Biochemist: The target is methylated-DNA--protein-cysteine methyltransferase, a DNA repair enzyme, here from Actinomycetes.

Its sequence is: MGVSTTHETSDVSRRYRSVPTPVDDVLLLAEGEWLIGLYFANHRIPESEWGSLAGDDDPVLSPAVAQLDEYFAGLRQDFDLPLLPRGGALAESIWRLLLDIPYGTTTSYGAIATQLGDRSLAQQVGQAVGRNPIAIIIPCHRVIGADGSLTGFGGGLERKRILLGLEEPSAEDAGRLF

Our 76-residue minibinder starts as: QPPKFTKEEAERAADENQEYFMDLSEEYDETGSVEAVVRKFREYGFEEKYAYYFASYLRSMGADDLADEFLEVINQ

Here is the predicted structure of the unmutated complex.
């Protein structure tokens, strides 16, 4: 049997959208069937890495834009998108744990490190939080210092305050029955 | 004697210097060497008070032992 199987290779092409949000324009990147990036305006991603501008019917970026709009409108708490955050094995494990942090809650760097089985990893958790390639959707803004400090978020302090503020129930909402 | 600062001042310093502080933390992750971190800190040309802001950044992440050792080495 010398038959060479024909490999189906997906045509991997990178595409982007720039999307206005309450935390300034964000850059969304997709590659193939995957969302690979959400970056704030302070990013340093060279335009040579963005690929082509996506059309309104992009199978990854169009749903991502719609869900992000819903999130900022207060109408969505969870994302249903195909994520492929790329990094080292430890960083990818950390980002996976971040996805489990519920909307409207926070945790600490040390708590994430303890979930990994080693509290001494706390500063490495901080690095993964700061280098999160798919901000907001992988909710790194929900990780705060044990003393309540807001350091370590790649989008900066002001954007972190806005995101956490969006996810906080208002005093009016906190009093609602249902 | 450590300088006095508020939590808000430390947060702003970390925010304004986020890439530098992340690079310093990565230097430790890569080398395991506080001396390498101190050397890189000095190469950035920070004023002395920023050593205490960086230590505060590390403590906010739960890396108290690293913060203590960094301050011990840089004050030698």
């Amino acid at each position: 049997m010398g038959v060479s199987t024909t490999h189906e290779t997906s045509d991997v092409s990178r595409r982007y959208r720039s999307v206005p949000t309450p935390v300034d324009d964000v850059l969304l990147l997709a590659e193939g069937e995957w969302l690979i990036g959400l970056y704030f305006a302070n990013h340093r991603i060279p335009e040579s890495e963005w690929g082509s501008l996506a059309g309104d019917d992009d199978p990854v970026l169009s749903p991502a834009v719609a869900q992000l709009d819903e999130y900022f409108a207060g109408l969505r708490q969870d994302f249903d998108l195909p994520l492929l955050p790329r990094g080292g094995a430890l960083a990818e494990s950390i980002w996976r744990l971040l996805l489990d942090i519920p909307y409207g809650t926070t945790t600490s760097y040390g708590a994430i490190a303890t979930q990994l089985g080693d509290r001494s990893l706390a500063q490495q958790v901080g690095q993964a939080v700061g280098r999160n390639p798919i901000a907001i959707i992988i909710p790194c803004h929900r990780v705060i210092g044990a003393d309540g400090s807001l350091t370590g978020f790649g989008g900066g302090l002001e954007r972190k305050r806005i995101l956490l503020g969006l996810e906080e129930p208002s005093a009016e909402d906190a009093g609602r029955l249902f | 004697q450590p300088p006095k600062f508020t939590k808000e001042e430390a947060e702003r310093a970390a925010d304004e210097n986020q890439e530098y502080f992340m690079d310093l933390s990565e230097e430790y992750d890569e080398t395991g060497s506080v001396e390498a971190v101190v050397r890189k800190f000095r190469e950035y040309g920070f004023e002395e008070k920023y050593a205490y802001y960086f230590a505060s950044y590390l403590r906010s992440m739960g890396a108290d032992d690293l913060a203590d050792e960094f301050l011990e080495v840089i004050n030698q």

How does it sit?

Structural biologist: All structures and binding effects here are computed, with nothing measured. The binder's first helix runs from the target's loop at Asp147 to Gly156 across to the target helix bearing Gln123, Gln127 and Arg131. The binder's third helix adds Ser60 and Met61.

Biochemist: The first trial combines Lys7→Ala, Met22→Val and Ser25→Pro. Lys7 hydrogen-bonds to the target's Asp147 backbone, Met22 lies against Gly130 and Arg131, and Ser25 bonds to Gln127. Is this an improvement?

Structural biologist: No, a large predicted step backward. Ala7 loses contact, Val22 touches only Gln127, Pro25 meets Gln123, and binder Glu19 loses its salt bridge to Arg131. Proline may strain the helix, but the effects can't be separated.

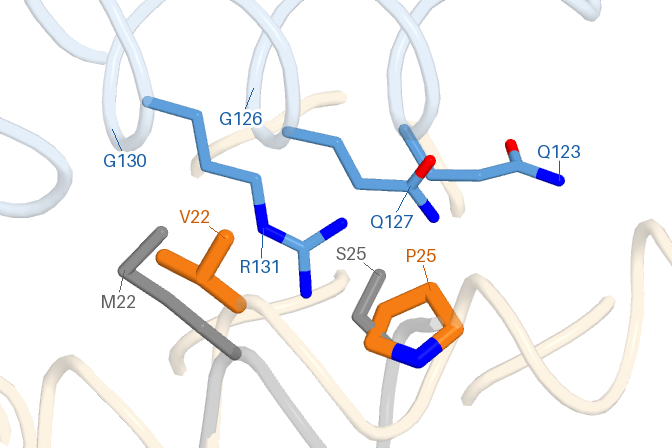
Met22→Val and Ser25→Pro near target Gln123, Gln127 and Arg131, with old side chains gray, new ones orange and target residues blue. In every panel, a dashed line is a polar contact in that particular model; the discussion ignores those that don't recur across predictions.

Biochemist: Tyr57 grazes the target's Gln127 and Thr151. Is binding worse after Tyr57→Met?

Structural biologist: No, it is predicted to be about the same, so the starting design remains the current lead. Methionine only brushes Thr151, suggesting that neither side chain contributes much here.

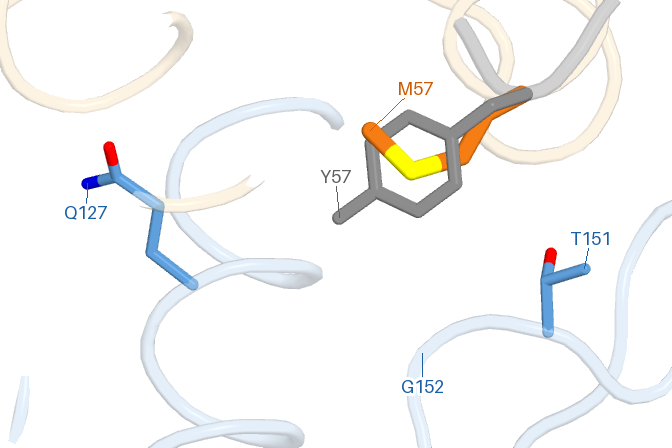
Tyr57→Met near target Gln127 and Thr151.

Biochemist: Met61 rests on the target's Tyr109 and Gly126. Does binding survive Met61→Thr intact?

Structural biologist: No, predicted binding weakens sharply. Threonine keeps Tyr109 but is probably too short to cover Gly126.

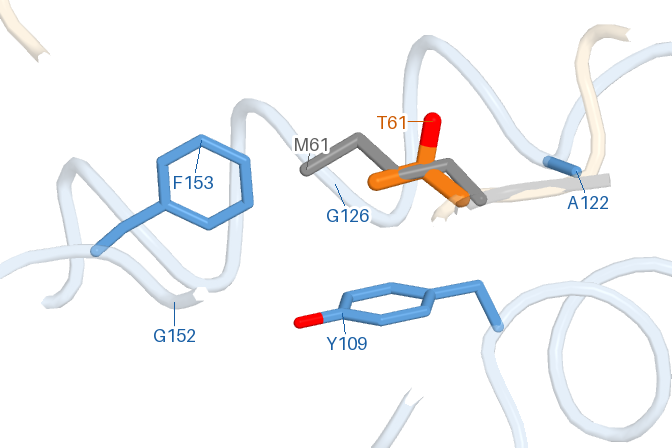
Met61→Thr near target Tyr109 and Gly126.

Biochemist: Asp15 touches the target's Gly156 and Leu157 and bonds to the latter's backbone. Does Asp15→Met favor or disfavor binding?

Structural biologist: It strongly disfavors binding in the model. Methionine just skims Leu157, and likely cannot substitute for a carboxylate accepting a backbone hydrogen bond.

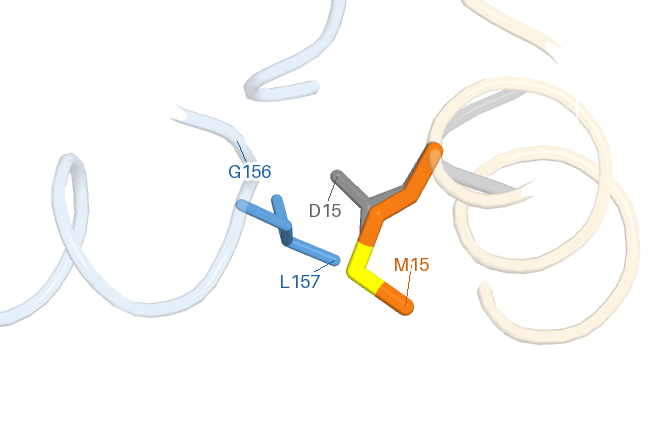
Asp15→Met beside target Gly156 and Leu157.

Biochemist: Next come Pro3→Phe, Ser60→Ala and Met61→Trp. Pro3 has no steady contact, Ser60 bonds to target Thr151, and Met61 covers Tyr109 and Gly126. Would I regret ordering this?

Structural biologist: No, predicted binding improves, and this becomes the current lead. Phe3 stays off the target, Ala60 makes only light contacts, and Trp61 spans Tyr109, Gln123, Gly126 and Gln127. A broad ring plausibly suits the surface that glycine leaves open, though no replacement is isolated.

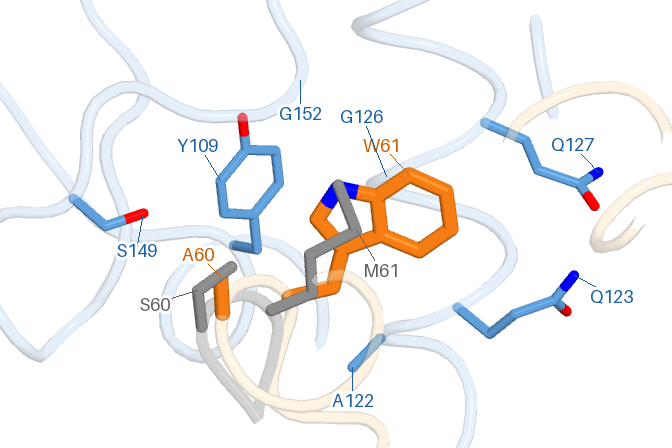
Met61→Trp and Ser60→Ala near target Tyr109, Gly126 and Ser149.

Biochemist: Now Glu11→His, Glu26→Tyr and Trp61→Ser. Glu11 bonds to the target's Leu150 backbone, Glu26 pairs with Arg131, and Trp61 fills that surface. Does this improve on the current lead?

Structural biologist: No, it is a major predicted setback, with no reliable placement on the target. Losing the acids, the ring or both could be responsible.

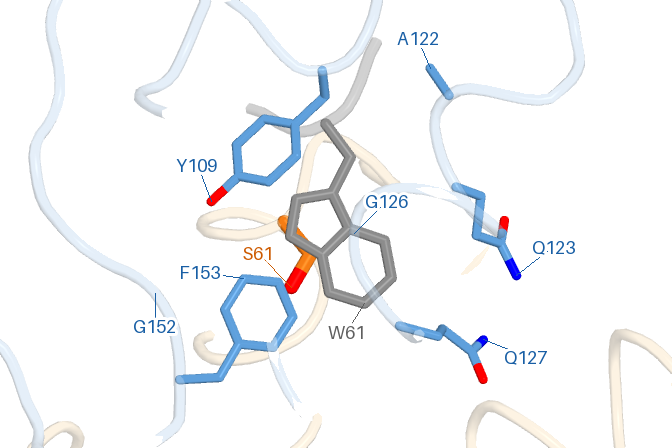
Trp61→Ser near target Tyr109, Gly126 and Gln127.

Biochemist: Asp23 and Glu26 form salt bridges with target Arg131, and Leu66 touches Gln123. Do Asp23→Tyr, Glu26→His and Leu66→Tyr make a worse binder?

Structural biologist: Yes, far worse by prediction, and how it docks is uncertain. Removing negative charge beside Arg131 is a plausible cause, though Tyr66 may contribute.

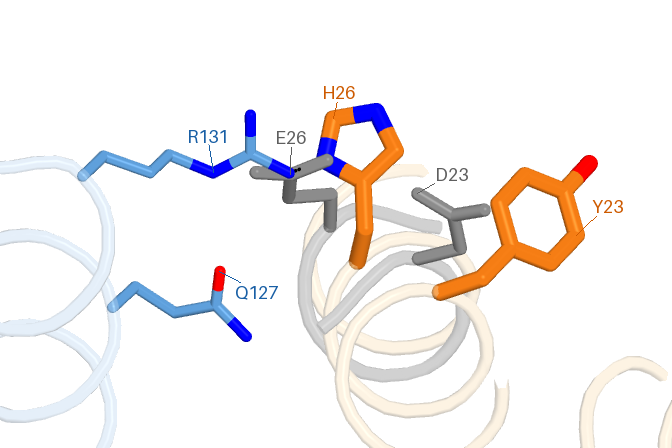
Glu26→His and Asp23→Tyr near target Gln127 and Arg131.

Biochemist: Ala14 only just reaches target Thr151. Does binding withstand Ala14→Thr?

Structural biologist: No, computed binding falls steeply, even though threonine sits more closely against Thr151. The contacts don't explain the loss.

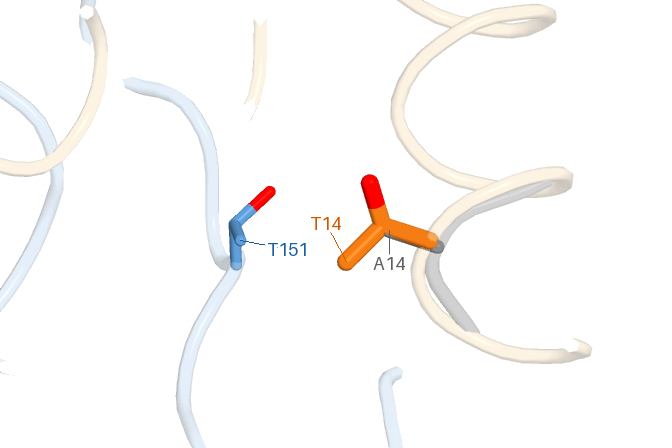
Ala14→Thr beside target Thr151.

Biochemist: Glu19 pairs with target Arg131, Met22 covers Gln127, Gly130 and Arg131, and Leu66 meets Gln123. How do Glu19→Arg, Met22→Phe and Leu66→Thr affect binding?

Structural biologist: They are predicted to disfavor it heavily. Phe22 keeps methionine's partners, Thr66 nearly loses Gln123, and Arg19 brings positive charge close to target Arg44. Trading attraction for repulsion probably contributes.

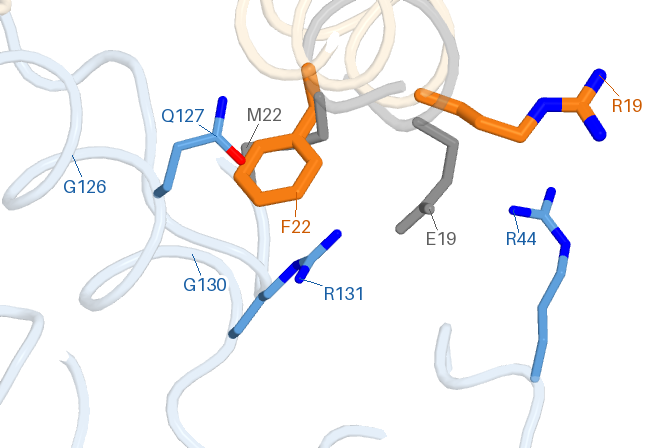
Met22→Phe and Glu19→Arg near target Arg44, Gly130 and Arg131.

Biochemist: Ser25 bonds to target Gln123 and Gln127. Is Ser25→Asp an order I'd regret?

Structural biologist: Probably; predicted binding gets much worse, with no dependable docking. Aspartate is larger and charged, and cannot donate a hydrogen bond as the hydroxyl does, which may spoil the fit.

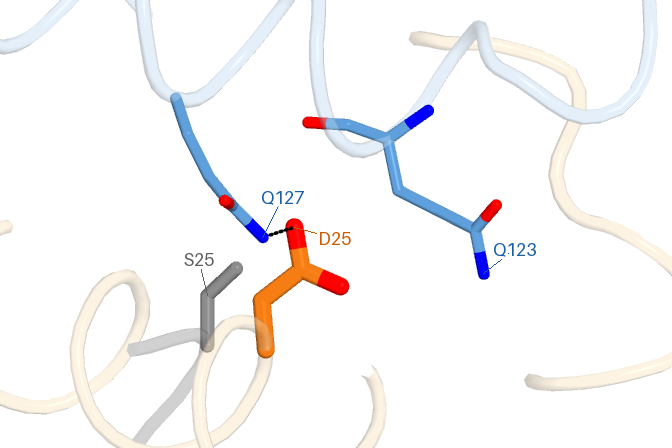
Ser25→Asp near target Gln123 and Gln127.

Biochemist: Take Ala14→Ser, Asp29→Glu and Trp61→Arg. Ala14 grazes target Thr151, Asp29 bonds to Gln124, and Trp61 lies over Tyr109 and Gly126. Is that an improvement?

Structural biologist: No, a long step backward in the prediction. Ser14 still grazes Thr151, Glu29 touches Gln123 and Gln124, and Arg61 bonds to Gln127 and the Gly126 backbone. Binder Ser25 loses Gln127, so the new bonds may not repay what the combination costs.

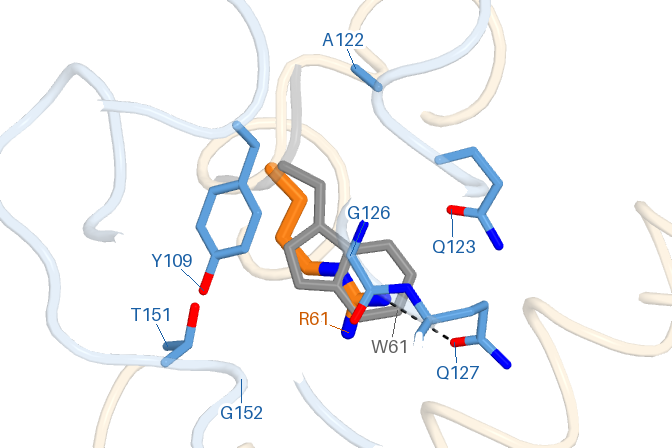
Trp61→Arg near target Tyr109, Gly126 and Gln127.

Biochemist: Lys7 bonds to target Asp147, Asp29 to Gln124, and Leu66 touches Gln123. Is binding worse with Lys7→Asn, Asp29→Tyr and Leu66→Asn?

Structural biologist: Yes, it is expected to be much worse. Asn7 loses contact, Tyr29 leans on Gln124, and Asn66 bonds to Gln123. Binder Ser25 gives up its side-chain bonds to Gln123 and Gln127, which may be part of the cost.

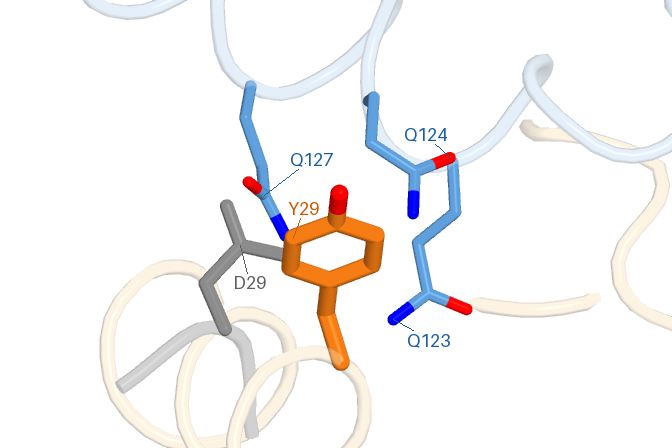
Asp29→Tyr near target Gln123, Gln124 and Gln127.

Biochemist: Back to Asp15, which bonds to the target's Leu157 backbone. Does binding survive Asp15→Val?

Structural biologist: No, modelled binding weakens greatly and the placement becomes unreliable. As with methionine, a nonpolar side chain seems unable to replace that bond.

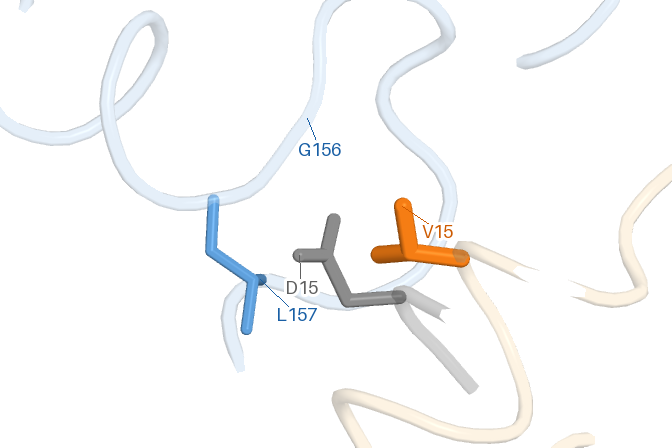
Asp15→Val beside target Gly156 and Leu157.

Biochemist: Glu11 and Gln18 bond to the target backbone at Leu150 and Phe153, and Leu66 meets Gln123. Do Glu11→Met, Gln18→Leu and Leu66→Phe favor binding?

Structural biologist: They strongly disfavor it, by prediction. Met11 contacts Ser149, Leu150 and Leu157, Leu18 meets Gly152, and Phe66 keeps Gln123. The backbone bonds vanish, suggesting that this loop needs polar partners.

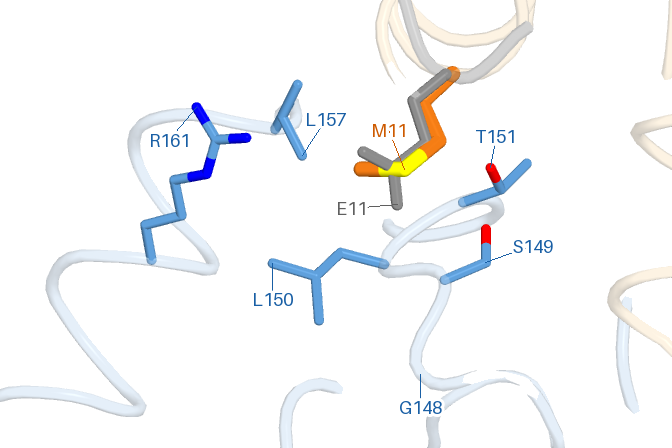
Glu11→Met near target Ser149, Leu150 and Leu157.

Biochemist: Glu11 touches target Ser149 as well as bonding to Leu150. Would I regret Glu11→Thr alone?

Structural biologist: Probably; predicted binding gets worse. Threonine touches only Leu157 and is presumably too short to bond to the Leu150 backbone.

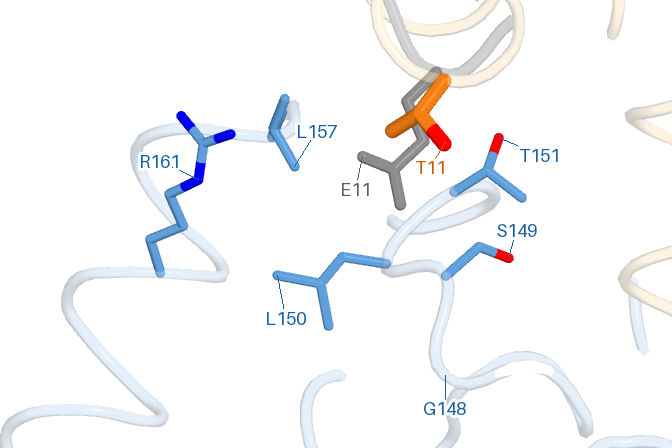
Glu11→Thr near target Ser149, Leu150 and Leu157.

Biochemist: Met22 lies across target Gln127, Gly130 and Arg131. Is Met22→Glu an improvement?

Structural biologist: No, it is a large computed step backward, leaving no convincing bound arrangement. Despite the nearby arginine, burying a charge against Gly130 is probably costly.

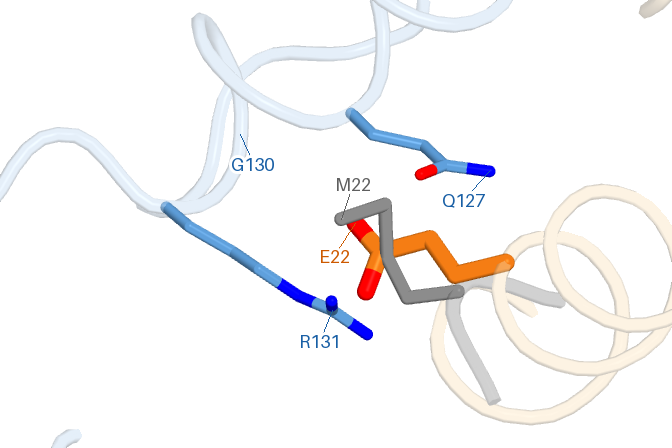
Met22→Glu near target Gln127, Gly130 and Arg131.

Biochemist: Asp29 bonds to target Gln124. Does Asp29→Thr make a worse binder?

Structural biologist: No, it is predicted to bind better and becomes the current lead. Threonine bonds to Gln123 and Gln127 instead. Its compact hydroxyl, able to donate and accept, seems to suit those amides.

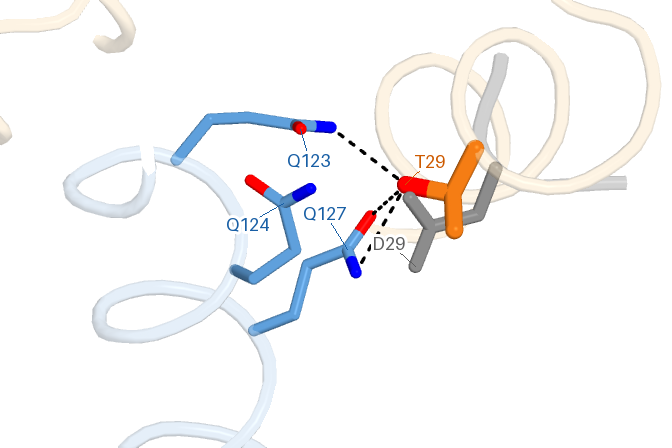
Asp29→Thr near target Gln123, Gln124 and Gln127.

Biochemist: In the current lead, Tyr57 rests against target Thr151. Does binding survive Tyr57→Met this time?

Structural biologist: Yes, and predicted binding improves, so we keep it. Methionine retains Thr151, while binder Trp61 gains target Gly152. The replacement was neutral in the starting design, so perhaps a slimmer neighbor helps once tryptophan is present, though other positions have changed too.

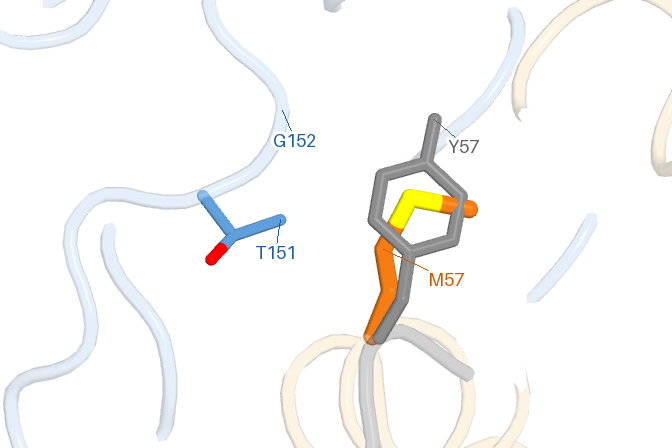
Tyr57→Met beside target Thr151 and Gly152.

Biochemist: Which design is best overall?

Structural biologist: That last one, carrying Pro3→Phe, Asp29→Thr, Tyr57→Met, Ser60→Ala and Met61→Trp. It is predicted to bind far better than the start, with a confidently modelled interface.

Its sequence is: QPFKFTKEEAERAADENQEYFMDLSEEYTETGSVEAVVRKFREYGFEEKYAYYFASMLRAWGADDLADEFLEVINQ

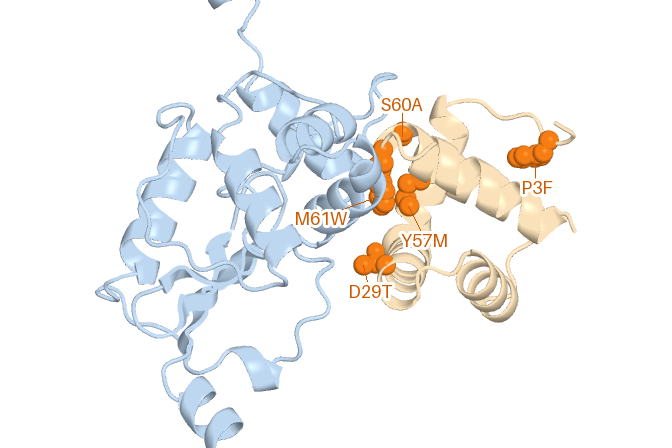
The final complex, with the target pale blue, the binder pale orange and side chains that differ from the start as orange spheres.

Biochemist: So what does this target want?

Structural biologist: Along the target's loop, the predictions favor polar side chains that reach its backbone: binder Glu11 and Asp15, and probably Lys7 and Gln18, with alanine kept at 14. They favor acids at binder positions 19, 23 and 26 facing target Arg131 and Arg44, although those were only changed in combinations. Target Gln123 and Gln127 suit small hydroxyl residues at 25 and 29. The target's surface around Tyr109, Gly126 and Gly130 suits hydrophobic cover from Met22 and a large residue such as Trp61, accompanied by Met57.

The predictions argue against nonpolar residues at 15, shortening 11 or 61, threonine at 14, acids at 22 or 25 and, more tentatively, positive charge at 19.